A tryptophan on a beta strand is the landmark of this site on ribosomal-protein-alanine N-acetyltransferase from Myxococcota. Around it lie a second tryptophan, several smaller nonpolar residues, and both acidic and basic side chains. The binder is a helical miniprotein of 78 residues. Every structure and outcome described here is computed rather than measured.

Target sequence: MKRDATRPSVSLSQLTADAADDAALDEIDAVASAAFDVPQFSAREELRRPWTRCWVAREERRALAFLIAWHVADELHVLNVATCPAARRRGLATALMNRSLEYAQQQQVRLILLEVRRSNRAAIRLYRKLGFTAMGVRPRYYSDNGEDAVEMVLTLDPATGAVQPGRDEIRIEI

Starting binder sequence: DLLEEVKEELEFMKENRDPSDRTANRLIDRIEEFLDKYESLAEKGYTEEAERRLEYVIKFMYTYHYYFRGGERPYRSR

Structure prediction before any mutation:
Amino acid sequence: MKRDATRPSVSLSQLTADAADDAALDEIDAVASAAFDVPQFSAREELRRPWTRCWVAREERRALAFLIAWHVADELHVLNVATCPAARRRGLATALMNRSLEYAQQQQVRLILLEVRRSNRAAIRLYRKLGFTAMGVRPRYYSDNGEDAVEMVLTLDPATGAVQPGRDEIRIEI
Amino acid sequence: DLLEEVKEELEFMKENRDPSDRTANRLIDRIEEFLDKYESLAEKGYTEEAERRLEYVIKFMYTYHYYFRGGERPYRSR
């Protein structure tokens, strides 16, 4: 079976407030709307905040996925990783997480933190492969269905950027 | 007294947040953890480590107030 070999490559870039025009912001909002069940997200409001860091994966000019994090003190808090449904299973979430990790290693970050639905086994496996470990559970954290969140952390040596070994503080069935 | 002001502000934040707002809850939890660490370290005499934790509390409170108060900065150079 033949496939069209002219698929464009995916590029990843950091989107800053200075570089974000209305079209770029609208595309991120469209990815959020497509990816989330109940998204109340504004990329414009996020990028006005000086601690917000944003990475976007694009195919040509079309945004396929994004990551929003907050860099506060020596911590990077990953708040959103979203991929439009048609672009899933292409490694975009992994690529975006790797870019945020590279940023953290260059910026003397000590901890990368996130929360993930307890039922989201694919995301938990992805984060564990990157070196995240479970540090706790937030009961009934997601208001739409009352689902627990798993709190996960990746620890870095801020002097070297090396990922440090971690242990799960709780048991998570995958 | 800065510590007392921080504790009073934290109680205000907890009483007035939307309890379903994940971002507000995350920031408040980090502030509480850093305050607990501050008090433990200060009690044991680790003054520099304790002061660093208080600096983190201030940075997280700044982030919270900016996020929830329309971009105003509650801690200016004072």

The binder meets the target with two helices. Helix 2 reaches from the target's W70 to a more polar area around E75, H77, E115 and R138, while helix 3 lies against the target's W51, W70, V72 and the loop holding A73 and D74.

## Trial 1: positions 26 and 30

On binder helix 2, R26 forms a salt bridge with the target's E115, hydrogen bonds to the backbone of V78 and rests against H77 and L79. The binder's R30 pairs with the target's E75 and also touches H77. What follows from R to I at position 26 together with R to Q at position 30?

The pair is disfavored by the calculation, and the starting design stays. The variant cannot be placed reliably on the target. Losing two positive charges that face glutamates is a likely cause, though this trial cannot divide the blame.

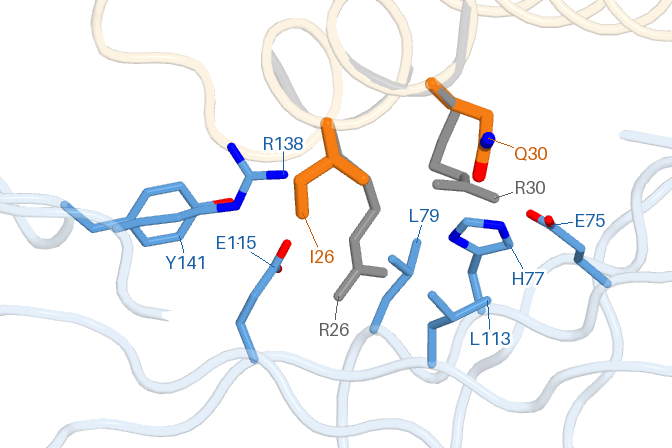
R to I at position 26 and R to Q at position 30, overlaid on the earlier pose, with old side chains gray, new ones orange and target residues, including E75, H77 and E115, blue. Only one of the repeated predictions is pictured each time, with dashes for its possible hydrogen bonds; the discussion ignores those that don't recur across predictions.

## Trial 2: position 26

Glutamine can donate hydrogen bonds but has no charge to offer the target's E115. With the binder's R30 left in place, how does R to Q at position 26 fare?

It comes out behind in the prediction and is dropped. No dependable binding arrangement emerges, which suggests that polarity alone cannot replace the arginine's charge and reach.

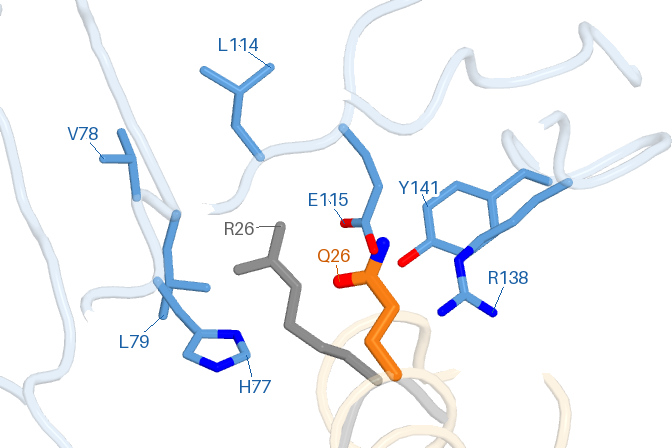
R to Q at position 26, overlaid on the earlier pose near the target's H77, V78, L79 and E115.

## Trial 3: position 26

Alanine suits a helix and takes up little room. What does R to A at position 26 do, where the arginine stretches past the target's H77 and L79 to E115?

This substitution is expected to reduce affinity, so the starting design remains the best so far. The variant's placement is uncertain, but a methyl group could supply neither the salt bridge nor, presumably, much of the packing.

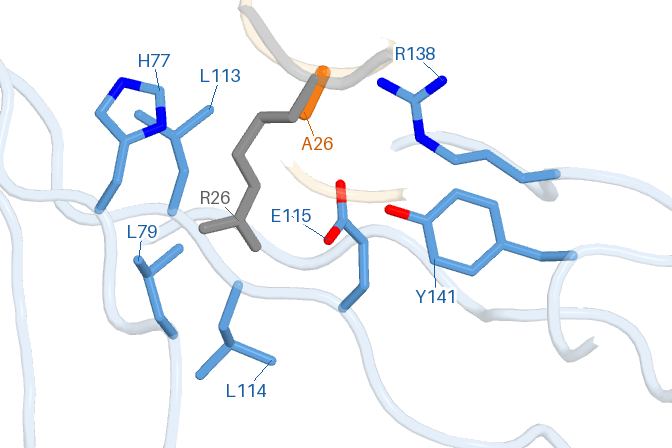
R to A at position 26, overlaid on the earlier pose near the target's H77, L79 and E115.

## Trial 4: position 63

T63, on binder helix 3, sits against the target's W51 and W70. What happens with T to V at position 63, which exchanges a hydroxyl for a methyl group?

Valine comes out ahead in the prediction and is carried forward. It keeps both tryptophan contacts and adds one with the target's V72. Threonine and valine have nearly the same shape, so the benefit probably comes from putting a wholly nonpolar side chain in a nonpolar patch.

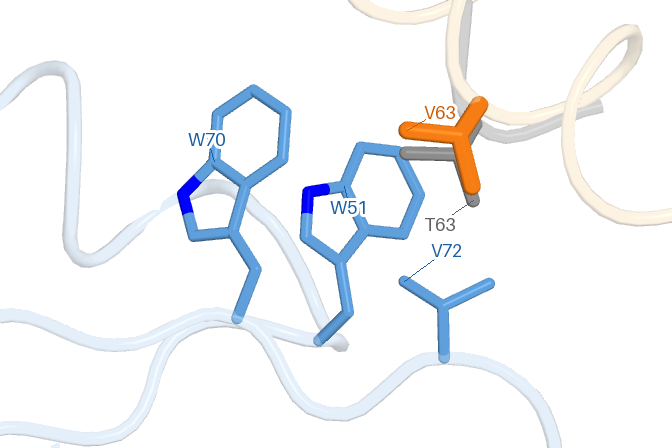
T to V at position 63, with the target's W51, W70 and V72.

## Trial 5: position 26

In the design carrying V63, the binder's R26 touches the target's L79 and pairs with E115. How does R to Q at position 26 play out in this setting?

The calculation strongly disfavors it, and R26 stays. The model gives no trustworthy position for this binder. The added packing on helix 3 apparently cannot make up for the missing salt bridge.

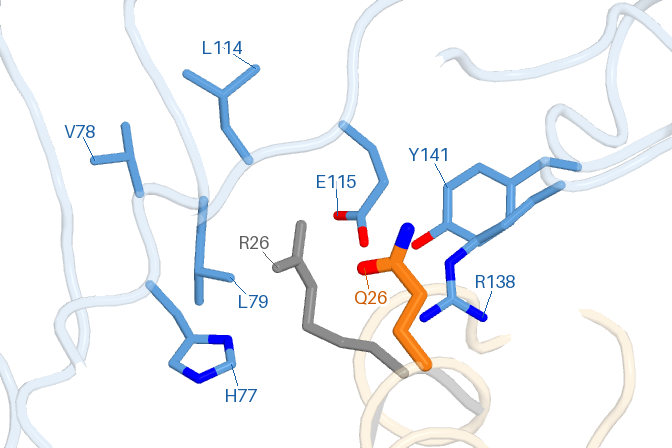
R to Q at position 26, overlaid on the earlier pose beside the target's H77, L79 and E115.

## Trial 6: position 67

Y67, on binder helix 3, leans on the target's R49 and W70. What comes of enlarging its ring with Y to W at position 67?

Predicted affinity is about the same, and tyrosine is retained. Tryptophan touches the same target residues, so its extra surface seems to find nothing further to grip.

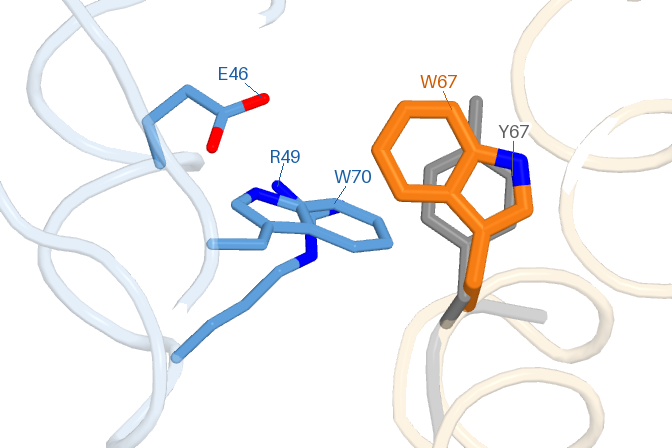
Y to W at position 67, with the target's E46, R49 and W70.

## Trial 7: positions 56 and 60

On binder helix 3, Y56 contacts the target's A73 and D74 and hydrogen bonds to the latter, while F60 lies against the target's V72 and H77. What is the effect of Y to H at position 56 combined with F to Y at position 60?

The variant draws level with the best design so far in the prediction and is not adopted. H56 keeps the A73 contact and the bond to D74 but no longer packs against that aspartate. Y60 keeps its packing and adds hydrogen bonds to the target's E75 and H77, and the binder's F34 now touches E75. The two substitutions may offset each other, or each may matter little.

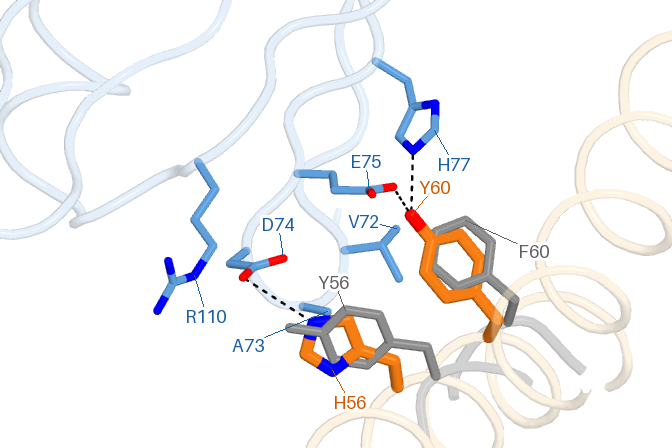
Y to H at position 56 and F to Y at position 60, with the target's V72, A73, D74, E75 and H77.

## Trial 8: position 59

K59, on binder helix 3, rests on the target's loop residue A73 without forming a salt bridge to the target. How does the design respond to K to Q at position 59?

It comes out far ahead in the prediction, and Q59 joins V63 in the best design so far. Glutamine still touches A73 and now hydrogen bonds to its backbone. A neutral amide plausibly suits this spot because it can bond to the loop without the cost of partly burying a charge.

Contacts shift elsewhere too. The binder's R26 and F34 gain packing with the target's H77 and E75, respectively, while its Y56 loses the hydrogen bond to D74. The binder's D29 stops packing against the target's R138 and comes near the like-charged E151. The new hydrogen bond may therefore be only part of the explanation.

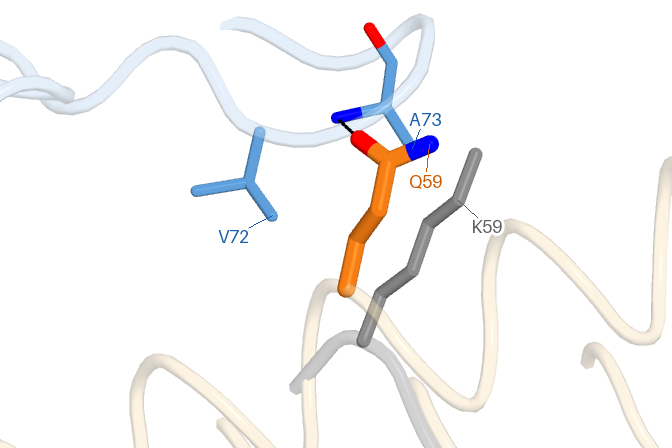
K to Q at position 59, with the target's V72 and A73.

## Trial 9: position 34

The ring of F34, on binder helix 2, now lies against the target's E75. What does F to K at position 34 bring?

The substitution is expected to enhance affinity and is kept. Lysine preserves the E75 contact and forms salt bridges with both D74 and E75 of the target. It also comes near the target's positive R110, while the binder's K37 ceases to be close to that residue. Pairing with two acids likely outweighs any repulsion.

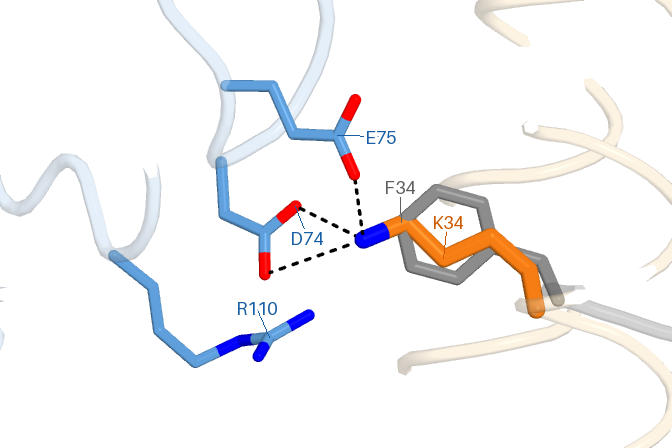
F to K at position 34, with the target's D74, E75 and R110.

## Trial 10: positions 22 and 46

R22, on binder helix 2, touches and hydrogen bonds to the target's Y141. Y46, in a binder loop, has no lasting contact with the target. Where do R to K at position 22 and Y to K at position 46 lead?

Together they are favored by the calculation, and both are carried forward. K22 rests against Y141 and bonds to its backbone, while K46 finds no regular partner on the target. These contacts do not explain the gain, and neither substitution can be credited alone.

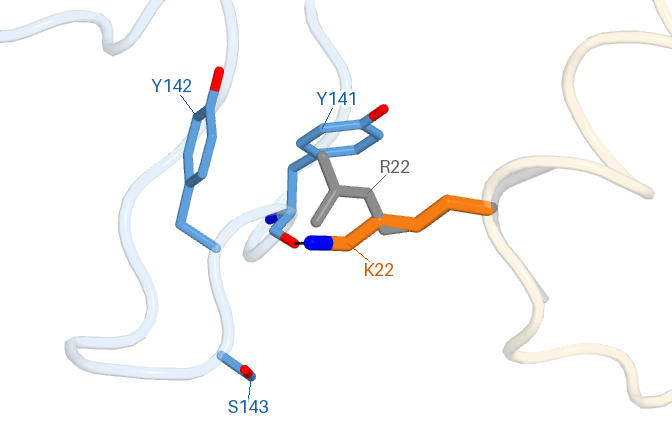
R to K at position 22, with the target's Y141, Y142 and S143.

## Trial 11: position 40

S40 sits on binder helix 2 and makes no persistent contact with the target. Does S to A at position 40 matter?

The prediction hardly moves, so serine stays. Alanine does not engage the target either, and its greater tendency to form helices brings no evident benefit.

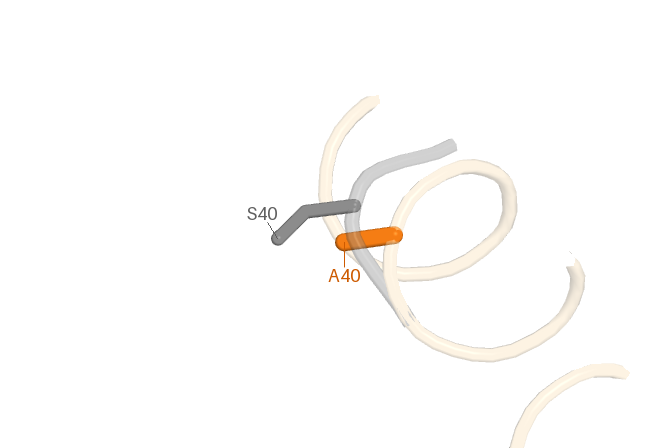
S to A at position 40, with no target residue near enough to be drawn.

## Trial 12: position 57

V57, on binder helix 3, neighbors Y56 but has no consistent target contact of its own. What about trimming it with V to A at position 57?

The calculation shows no real preference, and valine is retained. Alanine likewise stays clear of the target, suggesting that the interface depends little on this side chain.

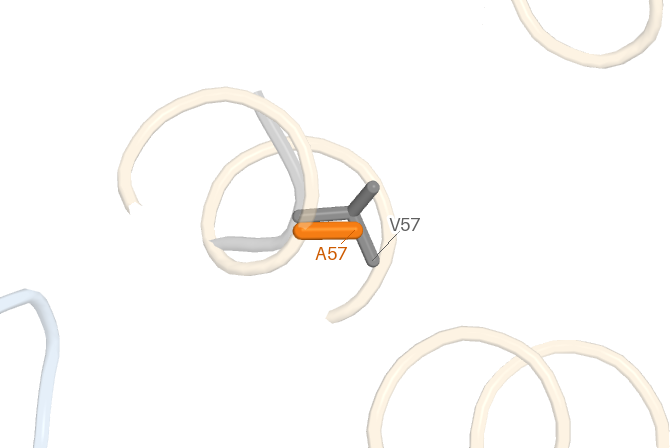
V to A at position 57, with no target residue close enough to appear.

## Trial 13: position 29

D29, on binder helix 2, forms a salt bridge with the target's R138 while lying near the negative E151. What does a longer acid do, as in D to E at position 29?

Expected affinity is essentially unchanged, and aspartate stays. Glutamate has the same partner and the same like-charged neighbor, so the balance of attraction and repulsion probably remains as it was.

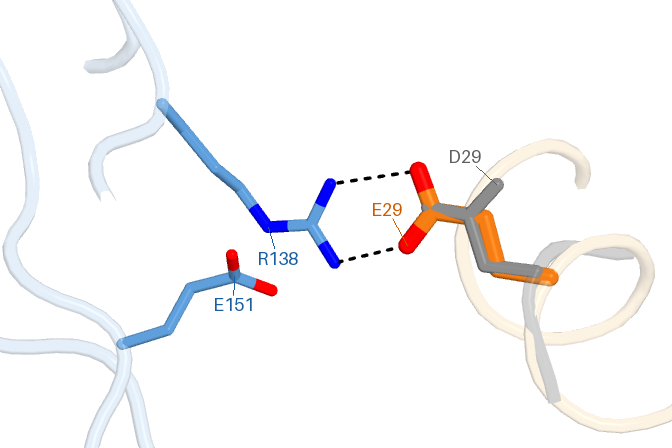
D to E at position 29, with the target's R138 and E151.

## Trial 14: position 26

In the best design so far, the binder's R26 touches the target's H77, pairs with E115 and hydrogen bonds to Y141. How does R to K at position 26 compare?

The two come out about even in the prediction, and arginine remains. Lysine loses the bond to Y141 but keeps the H77 contact and the salt bridge. Since glutamine and alanine fall behind in earlier designs, a long, positive side chain appears to be what this position needs.

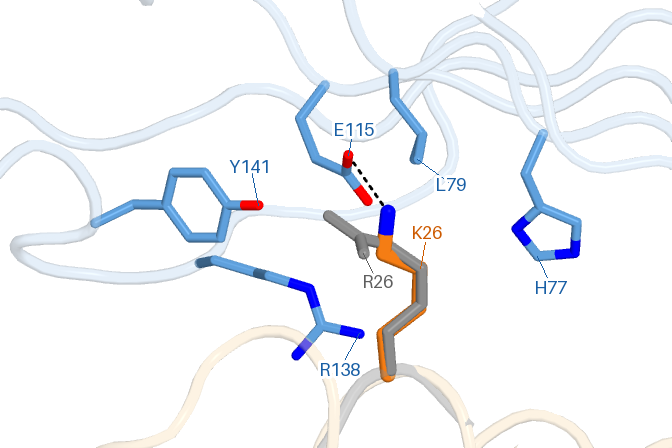
R to K at position 26, with the target's H77, E115 and Y141.

## Trial 15: position 60

The binder's F60 now nestles against the target's V72, A73 and E75. What does F to Y at position 60 do on its own?

It is neither favored nor disfavored by the calculation, so phenylalanine stays. Tyrosine keeps those contacts and hydrogen bonds to the target's E75 and H77. Polar groups must give up water to pair with each other, and the new bonds may only repay that cost.

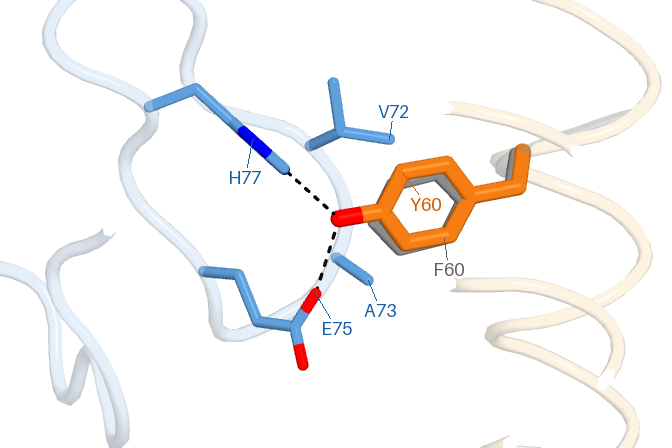
F to Y at position 60, with the target's V72, A73, E75 and H77.

## Trial 16: position 63

The binder's V63 contacts the target's W51, W70 and V72. What happens when V to I at position 63 adds a carbon?

Isoleucine is expected to reduce affinity and is set aside. It touches the same target residues, but the binder's L27 loses its contact with W70, while its Y67 gains a hydrogen bond to the target's R49. The larger side chain may crowd the patch and disturb the packing beside it.

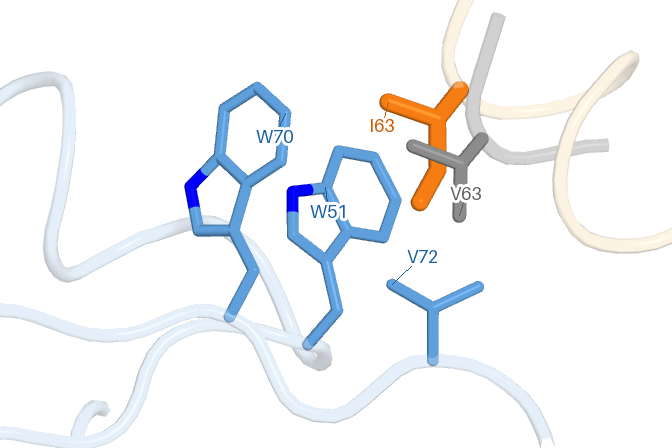
V to I at position 63, with the target's W51, W70 and V72.

## The resulting design and the target's preferences

The best design overall comes from trial 10 and is far ahead of the start in the prediction, with a confidently modelled interface. Its new residues are K22, K34, K46, Q59 and V63.

Final binder sequence: DLLEEVKEELEFMKENRDPSDKTANRLIDRIEEKLDKYESLAEKGKTEEAERRLEYVIQFMYVYHYYFRGGERPYRSR

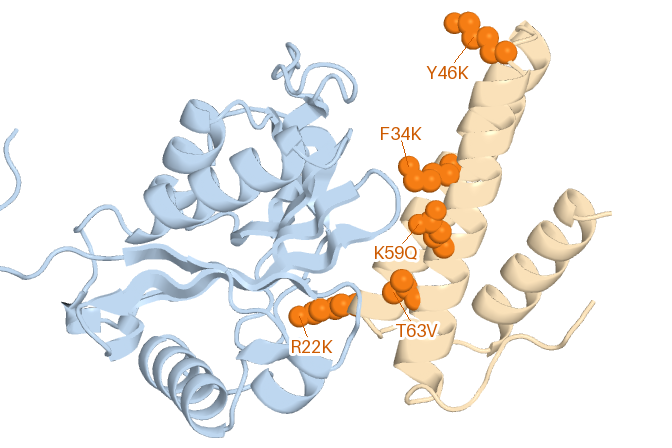
The final complex, with the target pale blue, the binder pale orange and side chains that differ from the start as orange spheres.

On binder helix 2, the predictions favor positive side chains facing the target's acids: arginine or lysine at position 26 for E115, and lysine at position 34 for D74 and E75. The binder's R30 also pairs with E75 and its K22 bonds to the target's Y141, though neither position is tested alone. Either acid serves at position 29, opposite the target's R138.

On helix 3, the predictions favor glutamine at position 59, bonding to the backbone of the target's A73, and a compact nonpolar valine at position 63 against W51, W70 and V72. Binder aromatics at positions 56, 60, 66 and 67 supply the surrounding packing, while T23 and L27 from helix 2 help cover the target's W70.

The calculations argue against an uncharged residue at position 26, and against either the polar threonine or the bulkier isoleucine at position 63. A larger ring at position 67 or extra hydrogen bonds from position 60 bring no predicted gain.